The starting design is a 76-residue helical minibinder aimed at small nuclear ribonucleoprotein E from Penicillium.

Target sequence: MAGRKTLLAPIHCIFGFLQKRIPVSVWLYEQLAFRIEGTIRGFDEFMNLVIENAVEVRLATKTEEEKRRPLGQILLKGDNVSLIQAM

Starting binder sequence: SEEEEEINLYLFLLNAFLSLFKAGVSFKEAEEIIDKAAKKAEENPKEGLYELAEILKKYGAKEEDVEAFLKAVDSQ

Here is the predicted structure of the unmutated complex.
Amino acid sequence: MAGRKTLLAPIHCIFGFLQKRIPVSVWLYEQLAFRIEGTIRGFDEFMNLVIENAVEVRLATKTEEEKRRPLGQILLKGDNVSLIQAM
Amino acid sequence: SEEEEEINLYLFLLNAFLSLFKAGVSFKEAEEIIDKAAKKAEENPKEGLYELAEILKKYGAKEEDVEAFLKAVDSQ
């Protein structure tokens, strides 16, 4: 705890508000075959996102149905995030 | 609903913040930019978000990020 500051900035409040309200679908630059669904719990100063109740959703193809794999709580690197949409 | 519109606005702000960060804007500077834009967008959402898109371009956000952002704004 010593030497560590809690983020009190308005953007932190925005993330907190989102955490409890809407599940989101997160698109990834490098992973066109799947998306992450879940709720945003928070973020850190490196824009890593903490996603609660995360699910890996492997998108349907012409030959395979959509597959879902629960991931629990995960950390997504912001550099890999293309878009965040409300579900 | 008004609650859904507010949540969607904050998602736009989050996406914009990520775009600035990926463009190399420091966390603190991006935070300040988004804080200012949030006040404007709360008063006039569509106008505020269009201004935010211009800010994204100014700070060198990827063209695909700006295009996706504007497309989402236009669908409101």

Every structure and effect described here comes from prediction, with no binding measurements behind it.

The binder's first helix lies along a largely hydrophobic surface. Its I7, Y10, L11, L14, F17, L18 and F21 cover a stretch running from target F17 and I22, past I84, to F46 and M47. Binder N15 and K22 hydrogen-bond to the target backbone at I84 and V81, while binder K22 and D65 both bond to target Y29. From helix 2, binder F27 rests against target F43, E45 and M47.

Each round edits the parent sequence, meaning the best design so far, and is judged against it.

## Round 1

What does F17M/G48A do? Binder F17, in helix 1, lies against target I11 and M47, while G48, in helix 3, has no lasting contact with the target.

Prediction: The pair is computed to be favorable and enters the parent sequence. M17 keeps both partners, and A48 stays off the interface. Flexible methionine may fit more easily, or alanine may steady its helix, but the two effects cannot be separated.

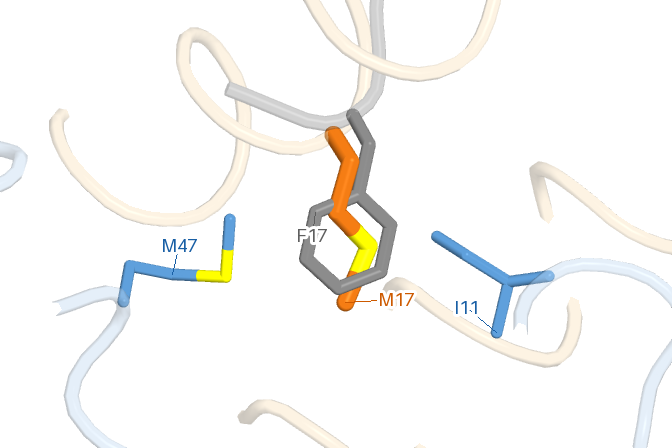
F17M beside target I11 and M47, with the old side chain in gray, the new one in orange and target residues in blue. Each close-up shows one of several predicted models, with close polar atoms joined by dashes; the discussion ignores those that don't recur across predictions.

## Round 2

Binder L14 sits midway along helix 1, touching target I84. How does L14M fare?

Prediction: Predicted affinity falls, so leucine stays. M14 reaches target F15, L18 and I40 as well as I84, but binder E6 loses target F17. Touching more residues need not mean fitting better, and the longer chain may nudge the helix out of place.

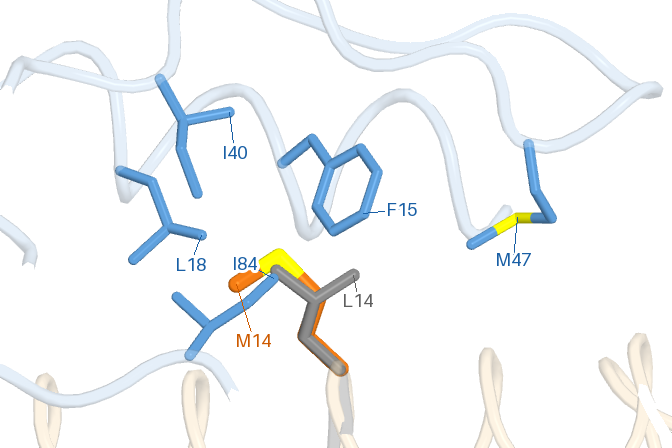
L14M among target F15, L18, I40, M47 and I84.

## Round 3

What follows from Y10A, which removes a helix 1 ring lying on target I14 and F17?

Prediction: This design is predicted to bind more tightly, and Y10A is carried forward. A10 only grazes the same two residues. Alanine favors helices, and its small size may let this one settle closer to the target.

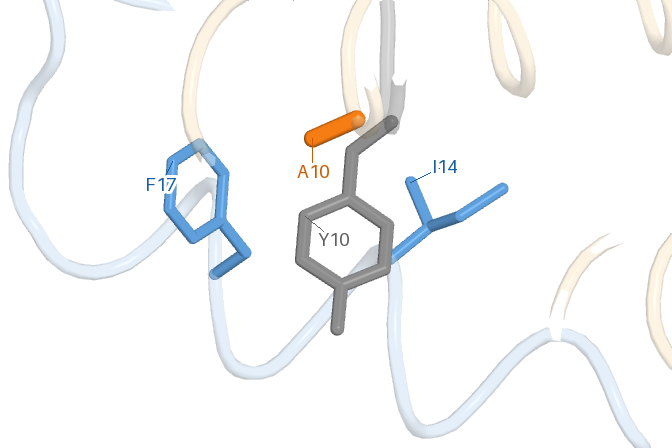
Y10A with target I14 and F17.

## Round 4

Binder L14 now contacts target L18, F43 and I84, and D35, in helix 2, brushes target P10. What is the effect of L14I/D35Y?

Prediction: The pair is predicted to be severely damaging and is dropped. The complex has no reliable modelled arrangement, so new contacts cannot be read. Isoleucine branches next to the backbone and may suit this helix poorly, though this round cannot clear Y35.

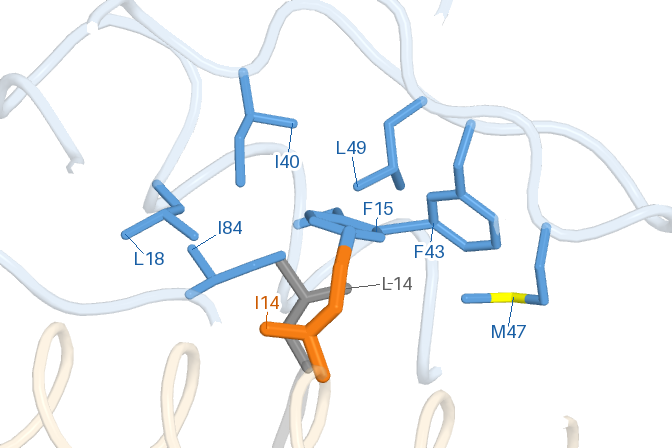
L14I among target F15, L18, I40, F43, M47, L49 and I84.

## Round 5

How does E6Y/L13I compare with the parent? Both positions are in helix 1, where E6 leans on target F17 and L13 on target I14.

Prediction: It is computed to be strongly unfavorable, leaving the parent unchanged. Y6 hardly reaches target F17, while I13 still meets target I14. The weakened contact or isoleucine's lower helix preference could contribute.

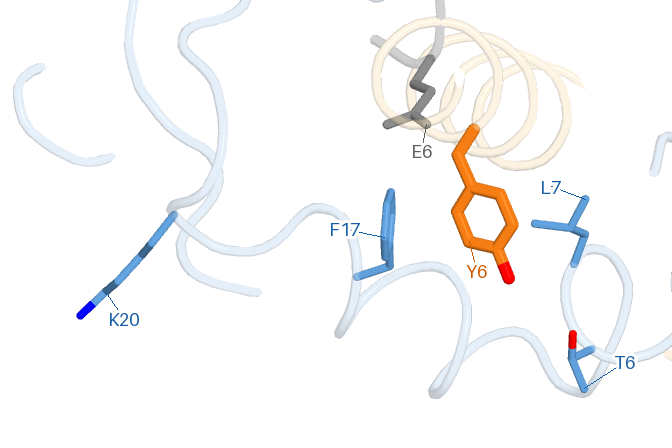
E6Y near target T6, L7, F17 and K20.

## Round 6

Binder F21, late in helix 1, covers target F46 and M47. What happens with F21Q?

Prediction: Predicted affinity falls sharply, and the edit is set aside. Q21 keeps both neighbors and hydrogen-bonds to target D79. Contacts shift elsewhere too, and binder K22 loses its bond to target Y29. The new bond probably cannot repay placing a polar amide on a greasy patch.

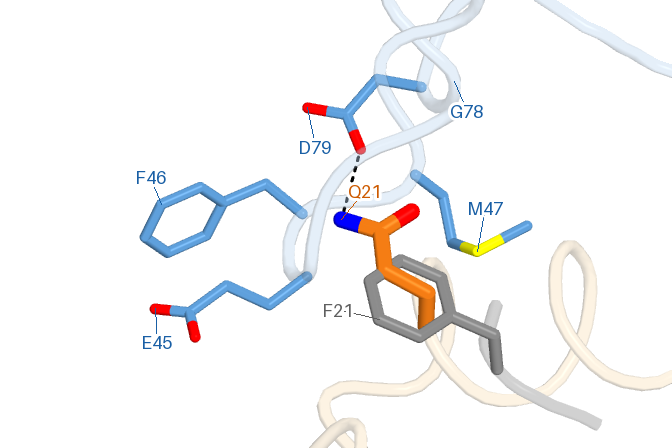
F21Q with target E45, F46, M47, G78 and D79.

## Round 7

What about L14V/D35E? Binder L14 nestles against target L18, F43 and I84, while D35 skims target P10.

Prediction: The variant is predicted to bind far more weakly and is not kept. V14 touches only target F15, and E35 just brushes target A9 and P10. Valine may be too short here. With methionine and isoleucine, this suggests that leucine's particular shape matters, although only methionine is tried alone.

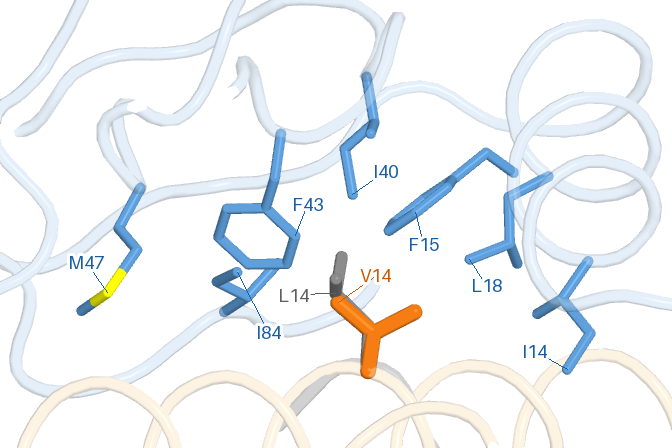
L14V among target I14, F15, L18, I40, F43, M47 and I84.

## Round 8

Binder I7, early in helix 1, contacts target I22, whereas E32, in helix 2, has no regular partner. Where does I7T/E32F lead?

Prediction: The change is computed to be unfavorable, so the parent stands. T7 meets target F17 instead of I22, F32 finds no partner, and binder E6 and M17 lose target F17 and I11, respectively. Either a smaller, more polar residue at 7 or an unused ring at 32 could be the cost.

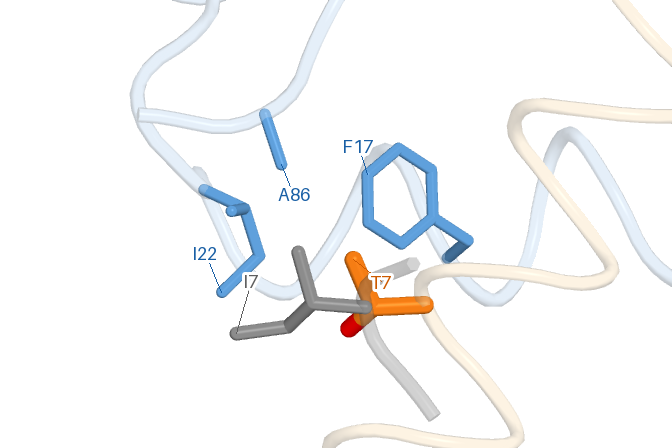
I7T beside target F17, I22 and A86.

## Round 9

What comes of L13Q/E31A, given that binder L13 rests on target I14 and E31, in helix 2, on target I11?

Prediction: Predicted affinity falls steeply, and neither edit is retained. Q13 touches target L8 and I14, but A31 scarcely reaches I11. Farther off, binder K22 lets go of target Y29 and binder L18 of target G78. Reduced hydrophobic cover at either edited site may shift the whole helix.

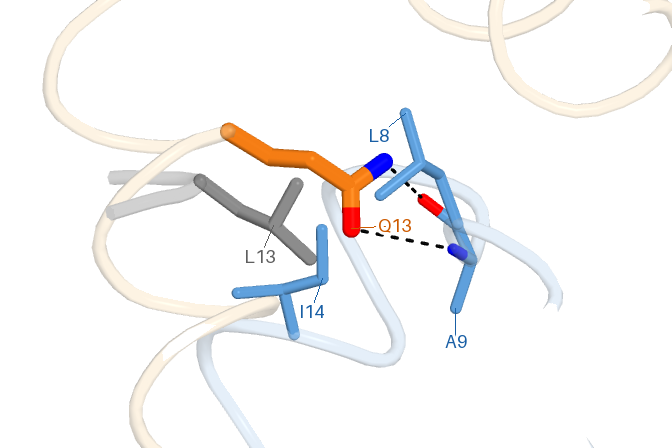
L13Q with target L8, A9 and I14.

## Round 10

Binder F21 lies on target F46 and M47, and A68, in helix 4, makes no steady contact. How does F21V/A68I turn out?

Prediction: The pair is predicted to be advantageous and joins the parent sequence. V21 keeps both partners, and I68 reaches target L83. Binder K22 gains target G78 and binder E64 gains target Y29, while binder L18 leaves target I84. Unlike glutamine, valine keeps position 21 nonpolar, and I68 plausibly extends the hydrophobic interface, but neither can claim the gain alone.

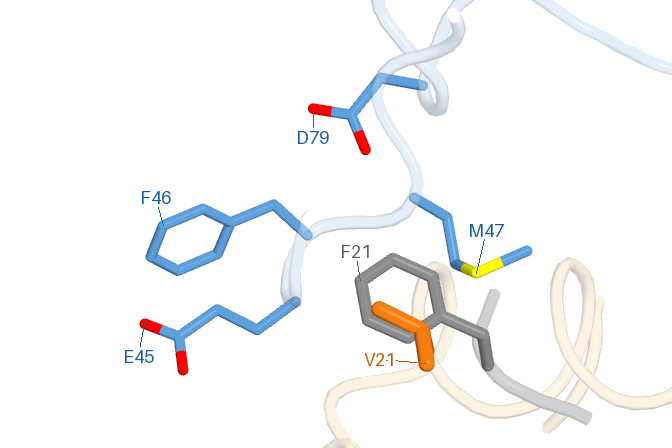
F21V with target E45, F46, M47 and D79.

## Round 11

Binder K62, in the loop before helix 4, lies against target Y29. What does K62W bring?

Prediction: It is predicted to be highly damaging, and lysine remains. W62 has no stable target contact. Binder E64 and D65 also lose target Y29, and I68 loses target L83, suggesting that the bulky ring dislodges this whole corner.

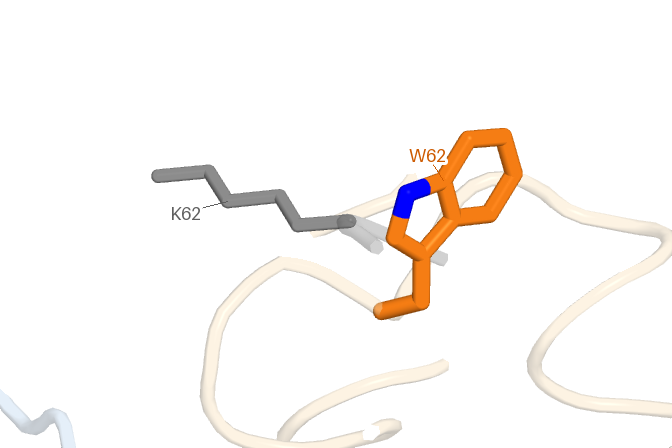
K62W, with the old binder laid onto the new pose and no target residue near enough to draw.

## Round 12

How does the design respond to E31D/D65F? Binder E31 lightly touches target P10 and I11, and D65, in helix 4, hydrogen-bonds to target Y29.

Prediction: It is predicted to bind much more weakly, so both edits are discarded. D31 remains marginal. F65 lies against target Y29 but cannot form the hydrogen bond, and binder K62 and E64 lose that tyrosine. Disrupting this cluster is a likely cause, though aspartate's poor helix preference may add to it.

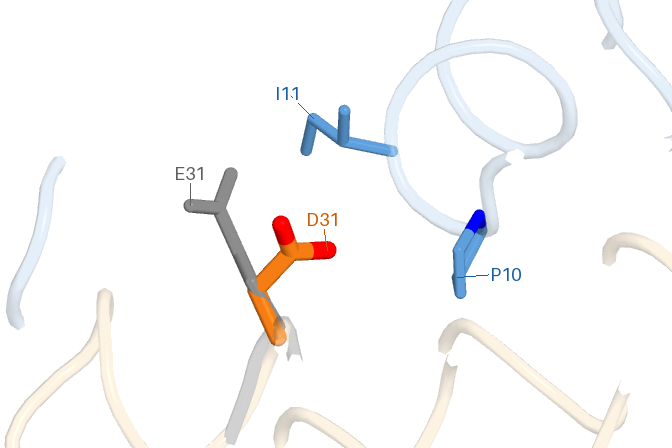
E31D beside target P10 and I11.

## Round 13

In helix 2, F27 spans target F43, E45 and M47, and D35 now rests on target P10. What is the result of F27H/D35P?

Prediction: The pair is computed to be very unfavorable and goes no further. H27 holds no steady contact, P35 still meets target P10, and binder K22 loses target G78. Histidine probably replaces the hydrophobic ring poorly, and proline may also distort the helix.

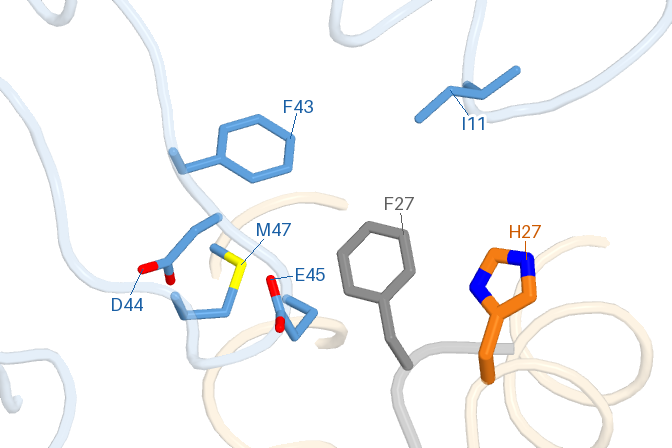
F27H with target I11, F43, D44, E45 and M47.

## Round 14

What does E31M do to a helix 2 position that only grazes target P10 and I11?

Prediction: The edit is predicted to be tolerated, with little change, and the parent keeps E31. M31 makes fuller contact with target I11, but a contact at the rim apparently adds little.

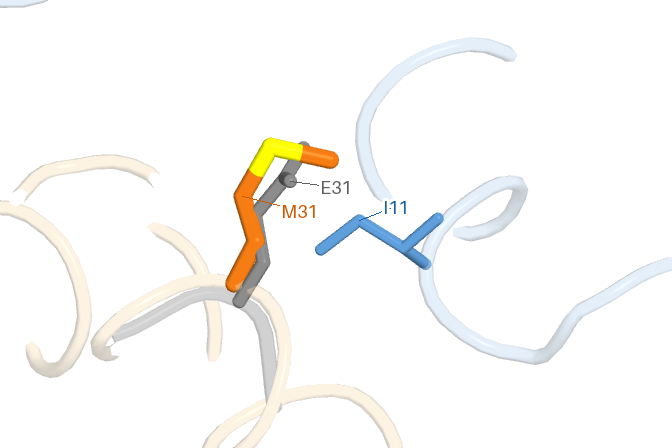
E31M next to target I11.

## Round 15

Binder L18, in helix 1, contacts target M47, G78 and V81, while F27 covers target F43, E45 and M47. How does L18Q/F27K perform?

Prediction: Predicted affinity falls a long way, and the parent is retained. Q18 hydrogen-bonds to the backbone of target M47 but gives up leucine's packing, and K27 merely brushes target D44, E45 and M47. Losing nonpolar cover on two sides of M47 probably outweighs one bond and a charge near acidic residues.

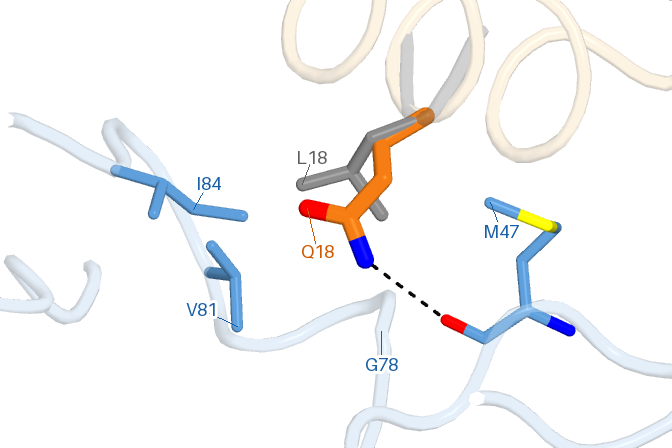
L18Q among target M47, G78, V81 and I84.

## Round 16

Binder L11, in helix 1, touches target F17 and A86, and D35 sits on target P10. What follows from L11T/D35Y?

Prediction: Predicted affinity is about level, and the edits are not adopted. T11 keeps target F17 but loses A86, while Y35 stays on P10. Unless the edits offset each other, both sites are permissive, which points toward L14I as the trouble in round 4.

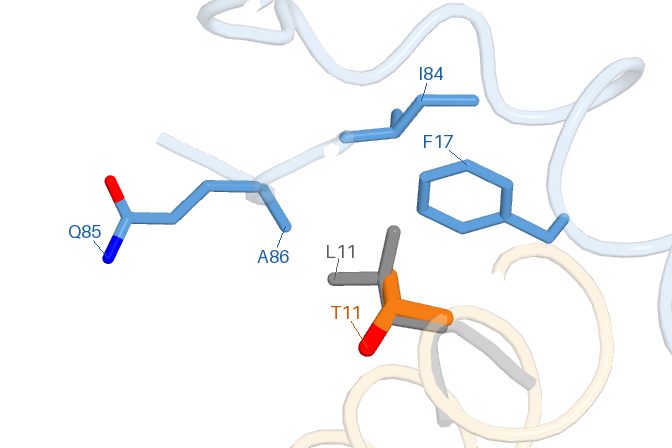
L11T with target F17, I84, Q85 and A86.

## The final design

The best design is the round 10 sequence, carrying Y10A/F17M/F21V/G48A/A68I. It is predicted to bind far more tightly than the start, with a confidently modelled interface.

Final binder sequence: SEEEEEINLALFLLNAMLSLVKAGVSFKEAEEIIDKAAKKAEENPKEALYELAEILKKYGAKEEDVEIFLKAVDSQ

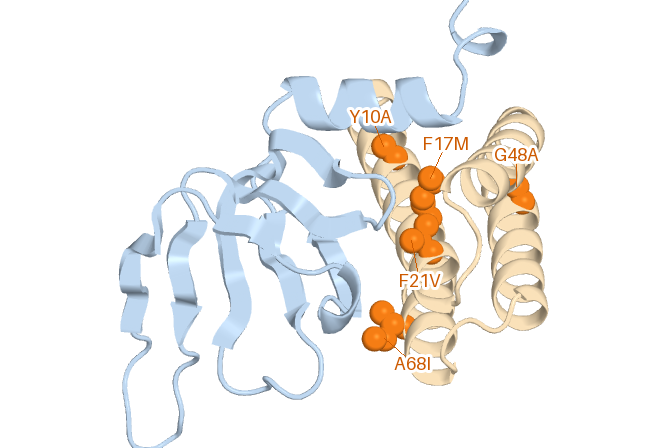
The whole final complex, with the target in pale blue, the binder in pale orange and side chains that differ from the start as orange spheres.

## What this target wants

The predictions favor a well-fitted hydrophobic helix face over sheer bulk. That means leucine at binder position 14 against target I84, and a small alanine at 10 near target C13 and F17. Target M47 is best surrounded by nonpolar side chains, here binder M17, L18, V21 and F27. Binder I7 and L13 seem worth keeping, though the evidence for them, as for most of these sites, comes from paired edits.

Polar contacts frame this core, with binder N15 and K22 bonding to the target backbone. The predictions also favor preserving binder K22, K62, E64 and D65 around target Y29, with hydrophobic I68 on target L83. Binder positions 11, 31 and 35 appear to allow some variation.

The changes they disfavor are polar side chains on the M47 patch, even when these gain a hydrogen bond, longer or beta-branched replacements for binder L14, and large rings in place of the binder's charged residues beside target Y29.